Q: How does a binder grip a surface where hydrophobic side chains lie among acids, bases and polar backbone groups? That is the problem at this site on a LytTR family DNA-binding domain-containing protein from Eubacteriales.

The target is: MQTGFGSFFENDLCLPAHKFPINVNRTIILLDIRQIVYIETCCRSCIIHTVSRDYTENQLLGEYEKRLSSCGFYRIHKSYLINLNYISEMFPWANNSMAVKMQGFEKEILPVGREKIKQFKQIIGV

The starting nanobody is: QVQLQESGGGLVQAGGSLRLSCAASGNTSSISVMGWYRQAPGKEREFVAAILKNGITVYADSVKGRFTISRDNAKNTVYLQMNSLKPEDTAVYYCASNRGEYWGQGTQVTVSS

Predicted complex (target, then binder):
């Protein structure tokens, strides 16, 4: 029996119907968490990068991490929370560090914090 | 660069099916997400479906269970199988790569009652 990378959305109980409410300029938008590629912090706000478009919410990255960590998301850096299903490539970075590129965002290099590397490798199986 | 060419649009009765194709050419090695968007007259362009290199698919709620996206990596072609079509599916359907870095010219789908 062959084992490989599983879906990081296997916990169907993490959020009902895979919906994640965000508040954008007083409008509540229900995001499908399966469409979220990664979230980055910027100037007291977060930019939510999805397969179709970006959203900005006045929220701390730690709040997203708390709500999404059981849904296949991992905080690789103080500034980046990524959906593990969307990793395009992983590669060595300067000074024994690591970086990733996300599918659809290959022009962006996302560093993995040094303290995160060991656990991140265990999660990915490398 | 990348060029995208849609085909398969047309006129179909409600309840019918159509299969759209999108062939990619040019520097296709940089494409990791392929998707479909649609735009009805007087409305904003909206997301329909996307497929990743690793085979993960995502769908808009309005088409989930009726539409199926698939990909033939050897041909650099993405397909959208549209079943149980409704008049509200009437739109110009656009193929897009990497969230709209490149767009096709669009193909008209018209669903009559």

A: It has to cover the hydrophobic groups while finding partners for the polar ones it buries. All structures and binding effects here are computed, not measured. Residues are numbered sequentially along each chain, not by an antibody scheme. Each round mutates the baseline, the best nanobody so far.

Q: Can Tyr59Arg + Asn98Asp out-bind the starting design?

A: No, it is predicted to tie, so the baseline stays. In CDR2, both tyrosine and arginine only graze the target's Gln35. In CDR3, Asn98 brushes target Gly104, while aspartate has no steady partner. Neither new charge forms a salt bridge, which may explain the tie.

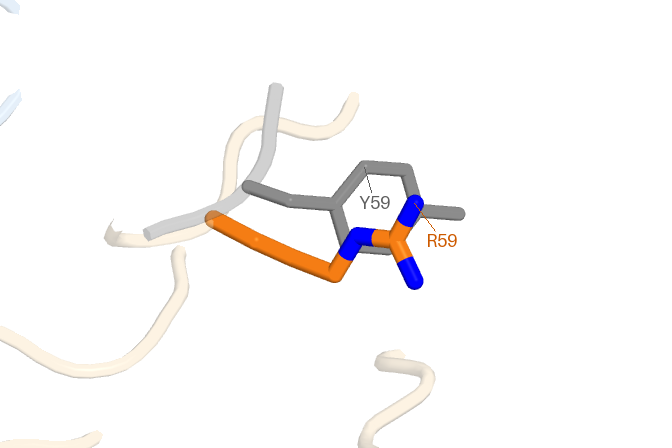
Tyr59Arg, with the old side chain gray and the new one orange; target residues, blue in close-ups, are too distant to appear here. These views use one predicted model apiece and draw its polar contacts as dashes; the text follows the consensus of the predictions, so the two can differ.

Q: Is Tyr59Lys + Arg99Lys harmful or helpful?

A: Very harmful, by prediction. Arg99 in CDR3 forms a salt bridge with the target's Asp54, hydrogen-bonds to its Thr50 backbone and lies against its Val51, Arg53 and Phe105. The variant cannot be placed reliably. Lysine keeps the charge but lacks arginine's flat, multiply hydrogen-bonding guanidinium group. That may matter, although the mutation at 59 could contribute.

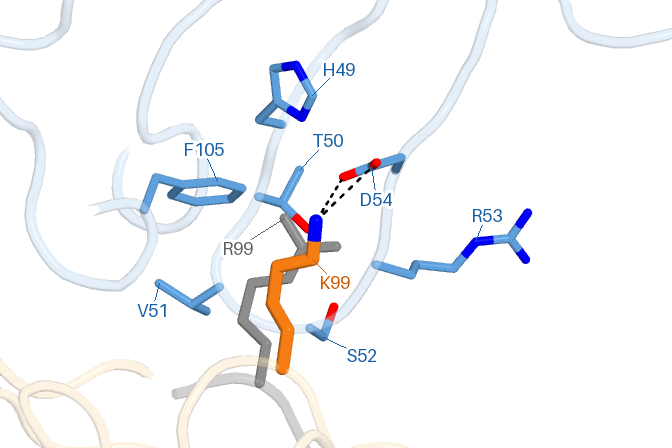
Arg99Lys, with target residues including Thr50, Val51, Arg53, Asp54 and Phe105.

Q: Is binding lost with Leu52Tyr + Arg99Ser?

A: Yes, predicted binding declines steeply. Leu52 in CDR2 rests on the target's Tyr86 and Gln103, and tyrosine brings extra bulk and a hydroxyl. Serine is probably too short to reach arginine's partners. With no trustworthy model of the variant complex, either mutation or both could be responsible.

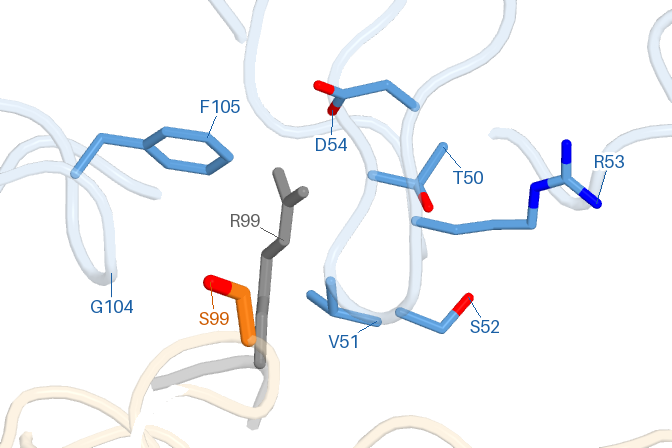
Arg99Ser, laid onto the earlier design's pose, near target Thr50, Val51, Asp54 and Phe105.

Q: Is the effect of Val33Leu + Leu52Ile on affinity positive, negative, or null?

A: Positive in the prediction, and this becomes the baseline. Val33 in CDR1 hardly reaches the target's Gln103 and Gly104, whereas the longer leucine settles against target Val51 and Gly104. Ile52 keeps the contacts with target Tyr86 and Gln103, and the binder's Ala50 also meets Val51. Better burial of that valine is a plausible cause, but neither mutation can be credited alone.

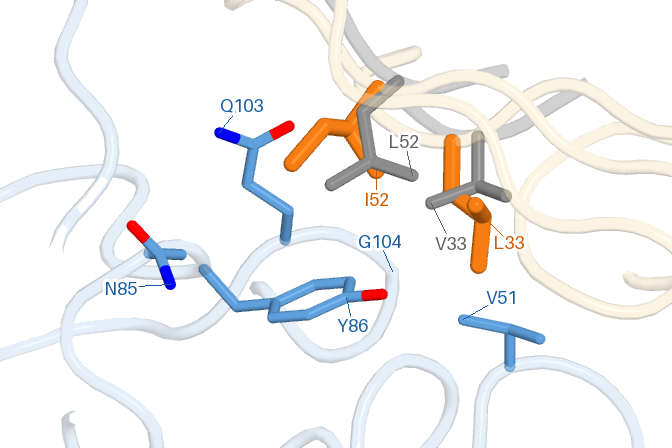
Val33Leu + Leu52Ile, with target Val51, Asn85, Tyr86, Gln103 and Gly104.

Q: How does Asn54Val + Glu101Asp change binding?

A: It severely erodes modelled binding. Asn54 in CDR2 only skims the target's Asn85 and Gln103, while Glu101 in CDR3 forms a salt bridge with target Lys107. Valine removes a polar amide, and the shorter aspartate may struggle to reach the lysine. Both ideas are conjecture, since the variant's position on the target is uncertain.

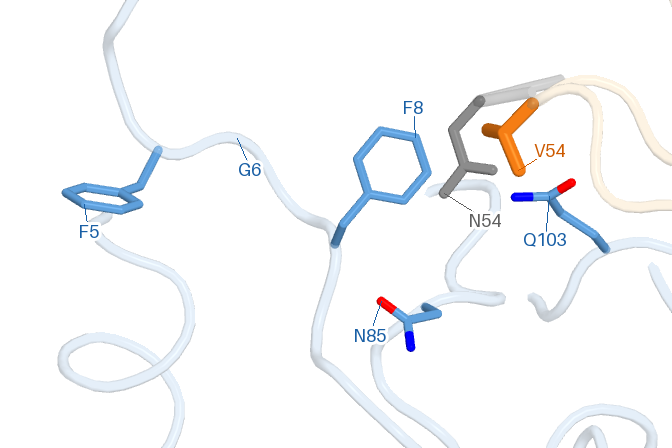
Asn54Val, with target Phe5, Gly6, Phe8, Asn85 and Gln103.

Q: Can the Ile52Phe variant out-bind the baseline?

A: Yes, by a wide predicted margin. Phenylalanine keeps isoleucine's contacts with the target's Tyr86 and Gln103 and extends to its Val37 and Val51, suggesting that the ring fills a hydrophobic hollow. The binder's Ile56 now leans on Tyr86 too. Two like-charge pairings also disappear: binder Asp61 with target Asp32, and binder Lys64 with target Arg34. The new baseline carries Leu33 and Phe52.

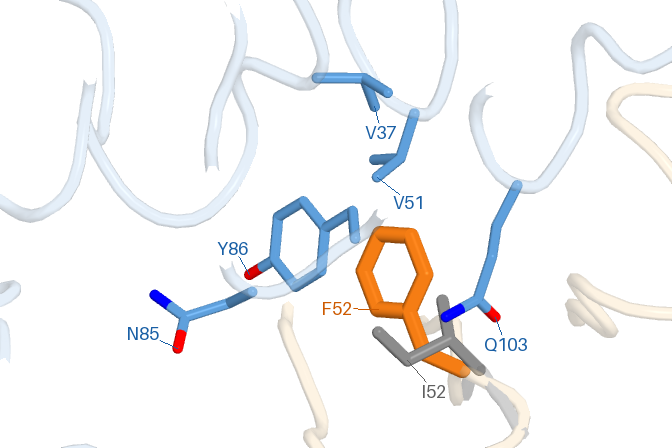
Ile52Phe, with target Val37, Val51, Asn85, Tyr86 and Gln103.

Q: Does Arg99Tyr harm or help?

A: It does great harm, according to the prediction, and leaves no dependable binding geometry. Tyrosine offers a flat surface but no positive charge for the target's Asp54. This round isolates position 99, and suggests that arginine's combination of charge, reach and hydrogen bonding is hard to replace.

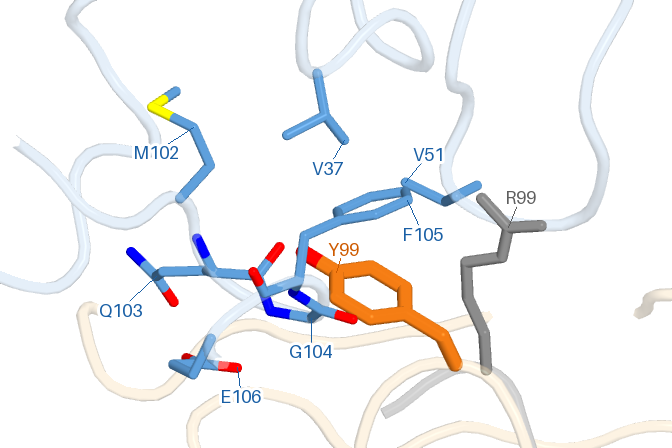
Arg99Tyr, laid onto the earlier design's pose, with target residues including Val51, Gln103, Gly104 and Phe105.

Q: Is binding lost with Val58Leu?

A: Yes, computed binding falls sharply. Both side chains at this CDR2 position touch the target's Arg34, Gln35 and Val51. Elsewhere, however, binder Phe52 leaves target Val37, binder Tyr59 loses a backbone hydrogen bond to target Gln35, and binder Lys64 loses a salt bridge to target Asp32. The larger leucine may wedge the surfaces apart.

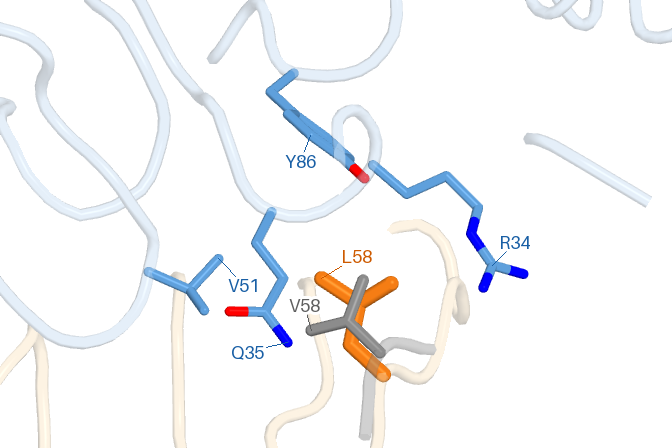
Val58Leu, with target Arg34, Gln35, Val51 and Tyr86.

Q: Is the effect of Lys53Asn positive, negative, or null?

A: Essentially null for predicted affinity, so lysine stays. This CDR2 residue hydrogen-bonds to the target's Gln103 through its backbone, as does asparagine, which probably makes the side chain unimportant.

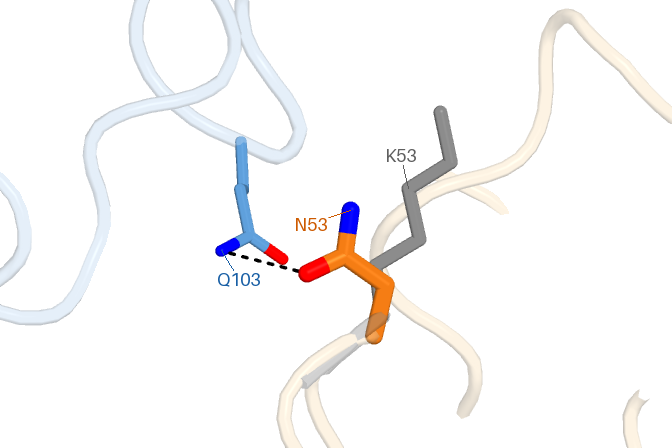
Lys53Asn, beside target Gln103.

Q: Briefly, what does Val58Gly do to binding?

A: It is expected to erode binding badly. Valine's packing against the target's Arg34, Gln35 and Val51 dwindles to a faint touch on Gln35. Binder Ile56 picks up target Phe5's neighbour along the chain, Phe9, but binder Lys64 approaches the similarly charged Arg34. Glycine likely leaves a gap and loosens the backbone.

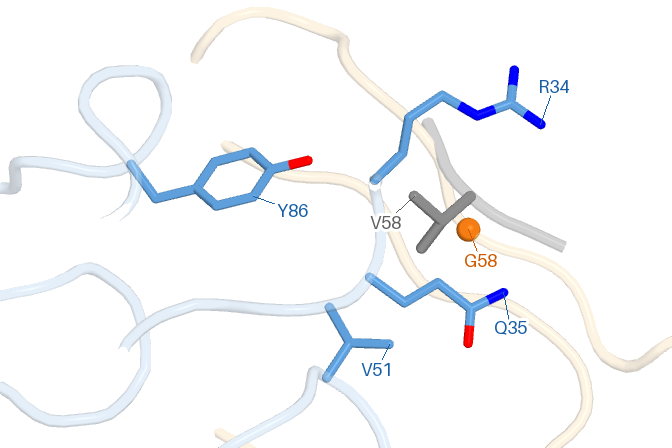
Val58Gly, with target Arg34, Gln35, Val51 and Tyr86.

Q: Can Ala50Ser + Phe52Leu out-bind the baseline?

A: No, it falls far short in the prediction. Position 50 in CDR2 makes only glancing contact with the target's Val51 either way. Leu52 retains target Tyr86 and Gln103 but gives up Val37 and Val51. Binder residues 56, 58 and 59 each lose a contact, and both like-charge pairings return. Losing the ring seems the likelier cause, though serine's share is unknown.

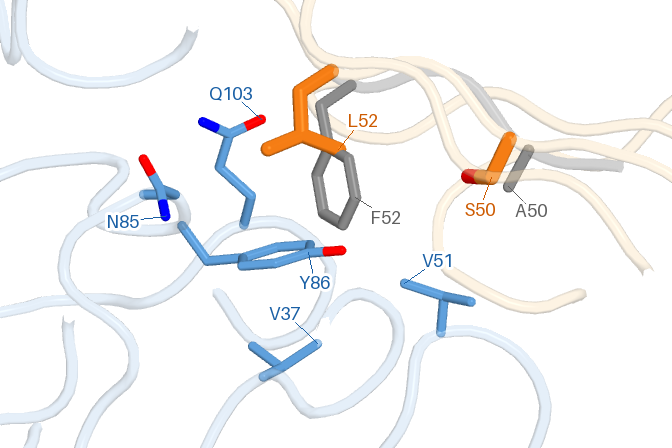
Ala50Ser + Phe52Leu, with target Val37, Val51, Asn85, Tyr86 and Gln103.

Q: Is Asn98Thr harmful or helpful?

A: Strongly harmful, as computed. Both residues sit against the target's Gly104, and no other contact changes, so the contacts do not explain the drop.

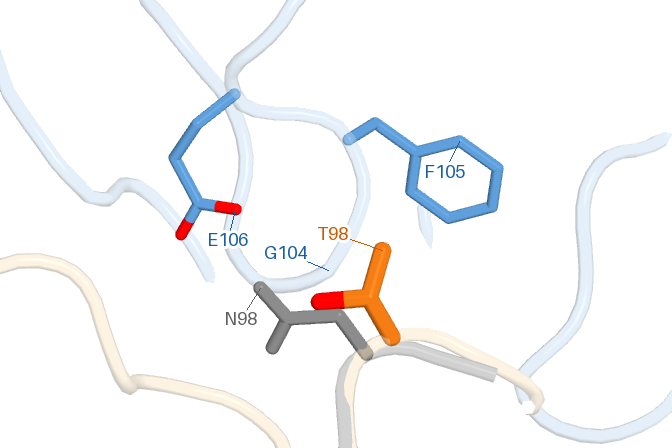
Asn98Thr, with target Gly104, Phe105 and Glu106.

Q: Is binding lost with Phe52Tyr?

A: Yes, much of the predicted binding goes, and no convincing bound arrangement emerges. Tyrosine adds just a hydroxyl to a ring that lies against the target's Val37 and Val51. That group probably lacks either room or a hydrogen-bond partner to replace the water it sheds.

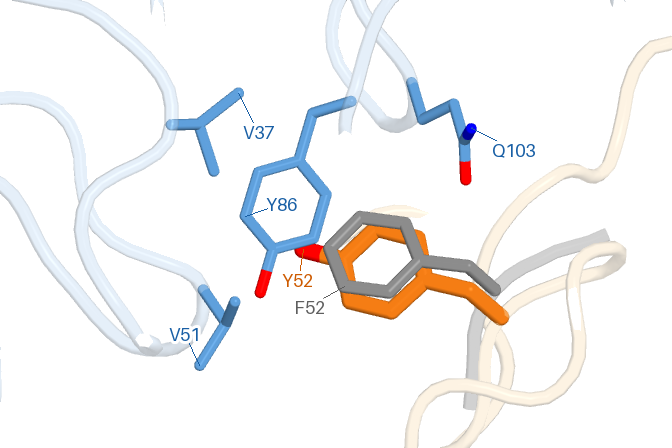
Phe52Tyr, with target Val37, Val51, Tyr86 and Gln103.

Q: Does Lys53Ser have a positive, negative, or null effect on affinity?

A: About null, as modelled, and the baseline stands. Serine keeps the backbone hydrogen bond to the target's Gln103 and adds one from its side chain. Such a bond may gain little if it merely replaces one with water.

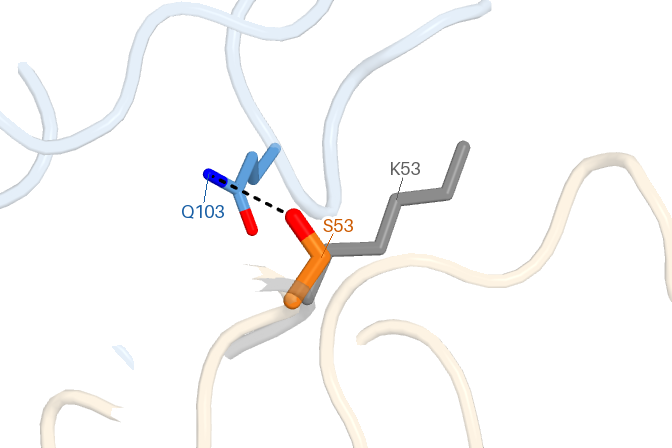
Lys53Ser, beside target Gln103.

Q: How, in short, does Phe52Glu change binding?

A: It greatly weakens predicted binding. Glutamate still touches the target's Tyr86 and Gln103, even hydrogen-bonding to the latter, but loses Val37 and Val51. Binder Lys53 gains contacts with target Ser88 and Gln103, while binder Asn54 and Tyr59 lose hydrogen bonds and Ile56 leaves target Tyr86. The new polar contacts apparently cannot replace hydrophobic burial.

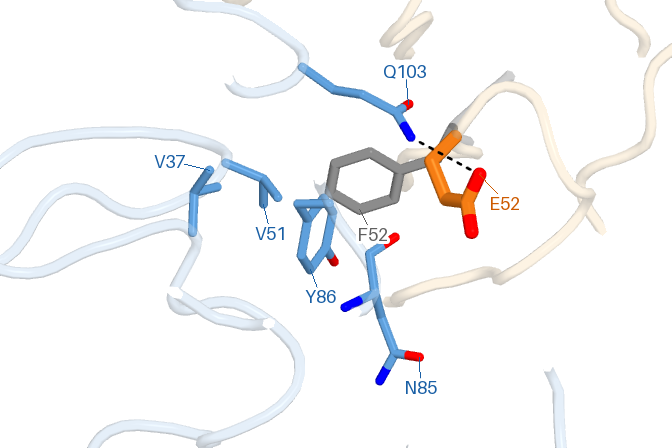
Phe52Glu, with target Val37, Val51, Asn85, Tyr86 and Gln103.

Q: Can Ser32Glu + Phe52Met out-bind the baseline?

A: No, it is predicted to fall far short. Ser32 in CDR1 touches the target's Gln103 and hydrogen-bonds to its Gly104 backbone and to Glu106. Glutamate could repel that acid, and flexible methionine may fill the ring's space poorly. The variant's placement is unreliable, and the two effects cannot be separated.

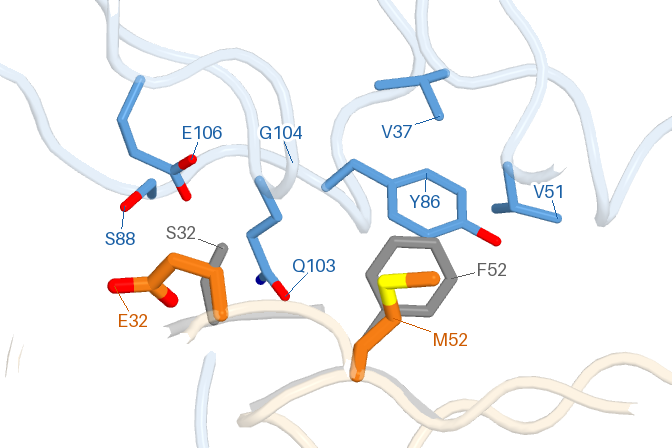
Ser32Glu + Phe52Met, with target residues including Val37, Val51, Tyr86, Gln103 and Glu106.

Q: Which design comes out best overall?

A: The one carrying Val33Leu + Leu52Phe relative to the start. It is predicted to bind far better, with a confidently modelled interface.

Its sequence is: QVQLQESGGGLVQAGGSLRLSCAASGNTSSISLMGWYRQAPGKEREFVAAIFKNGITVYADSVKGRFTISRDNAKNTVYLQMNSLKPEDTAVYYCASNRGEYWGQGTQVTVSS

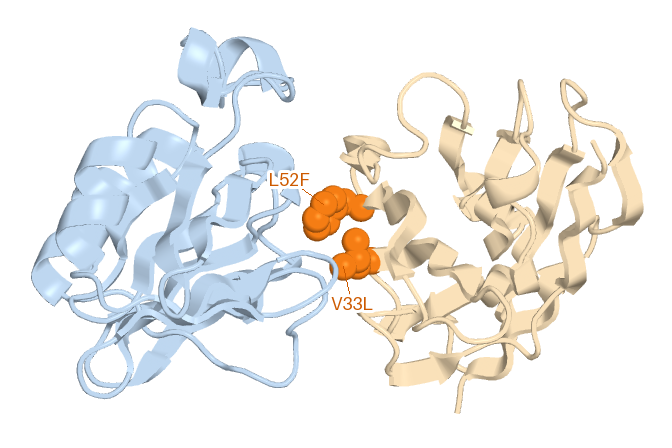
The whole final complex, with the target pale blue, the binder pale orange, and the Leu33 and Phe52 side chains as orange spheres.

Q: What does this target want from a binder?

A: The predictions favor closely fitted hydrophobic side chains around the target's Val51. On the binder, that means phenylalanine at 52 and valine at 58, with support from the framework's Phe47 and perhaps Leu33, whose benefit is never isolated. They also favor arginine at 99, paired with target Asp54, and asparagine over threonine at 98. The binder's Ser32, Asn54 and Glu101 supply polar contacts that seem worth keeping, though the evidence comes from double mutations. Position 53 accepts lysine, asparagine or serine.

They argue against a hydroxyl, an acid or a smaller aliphatic side chain at 52, against enlarging or removing the side chain at 58, and against replacing Arg99.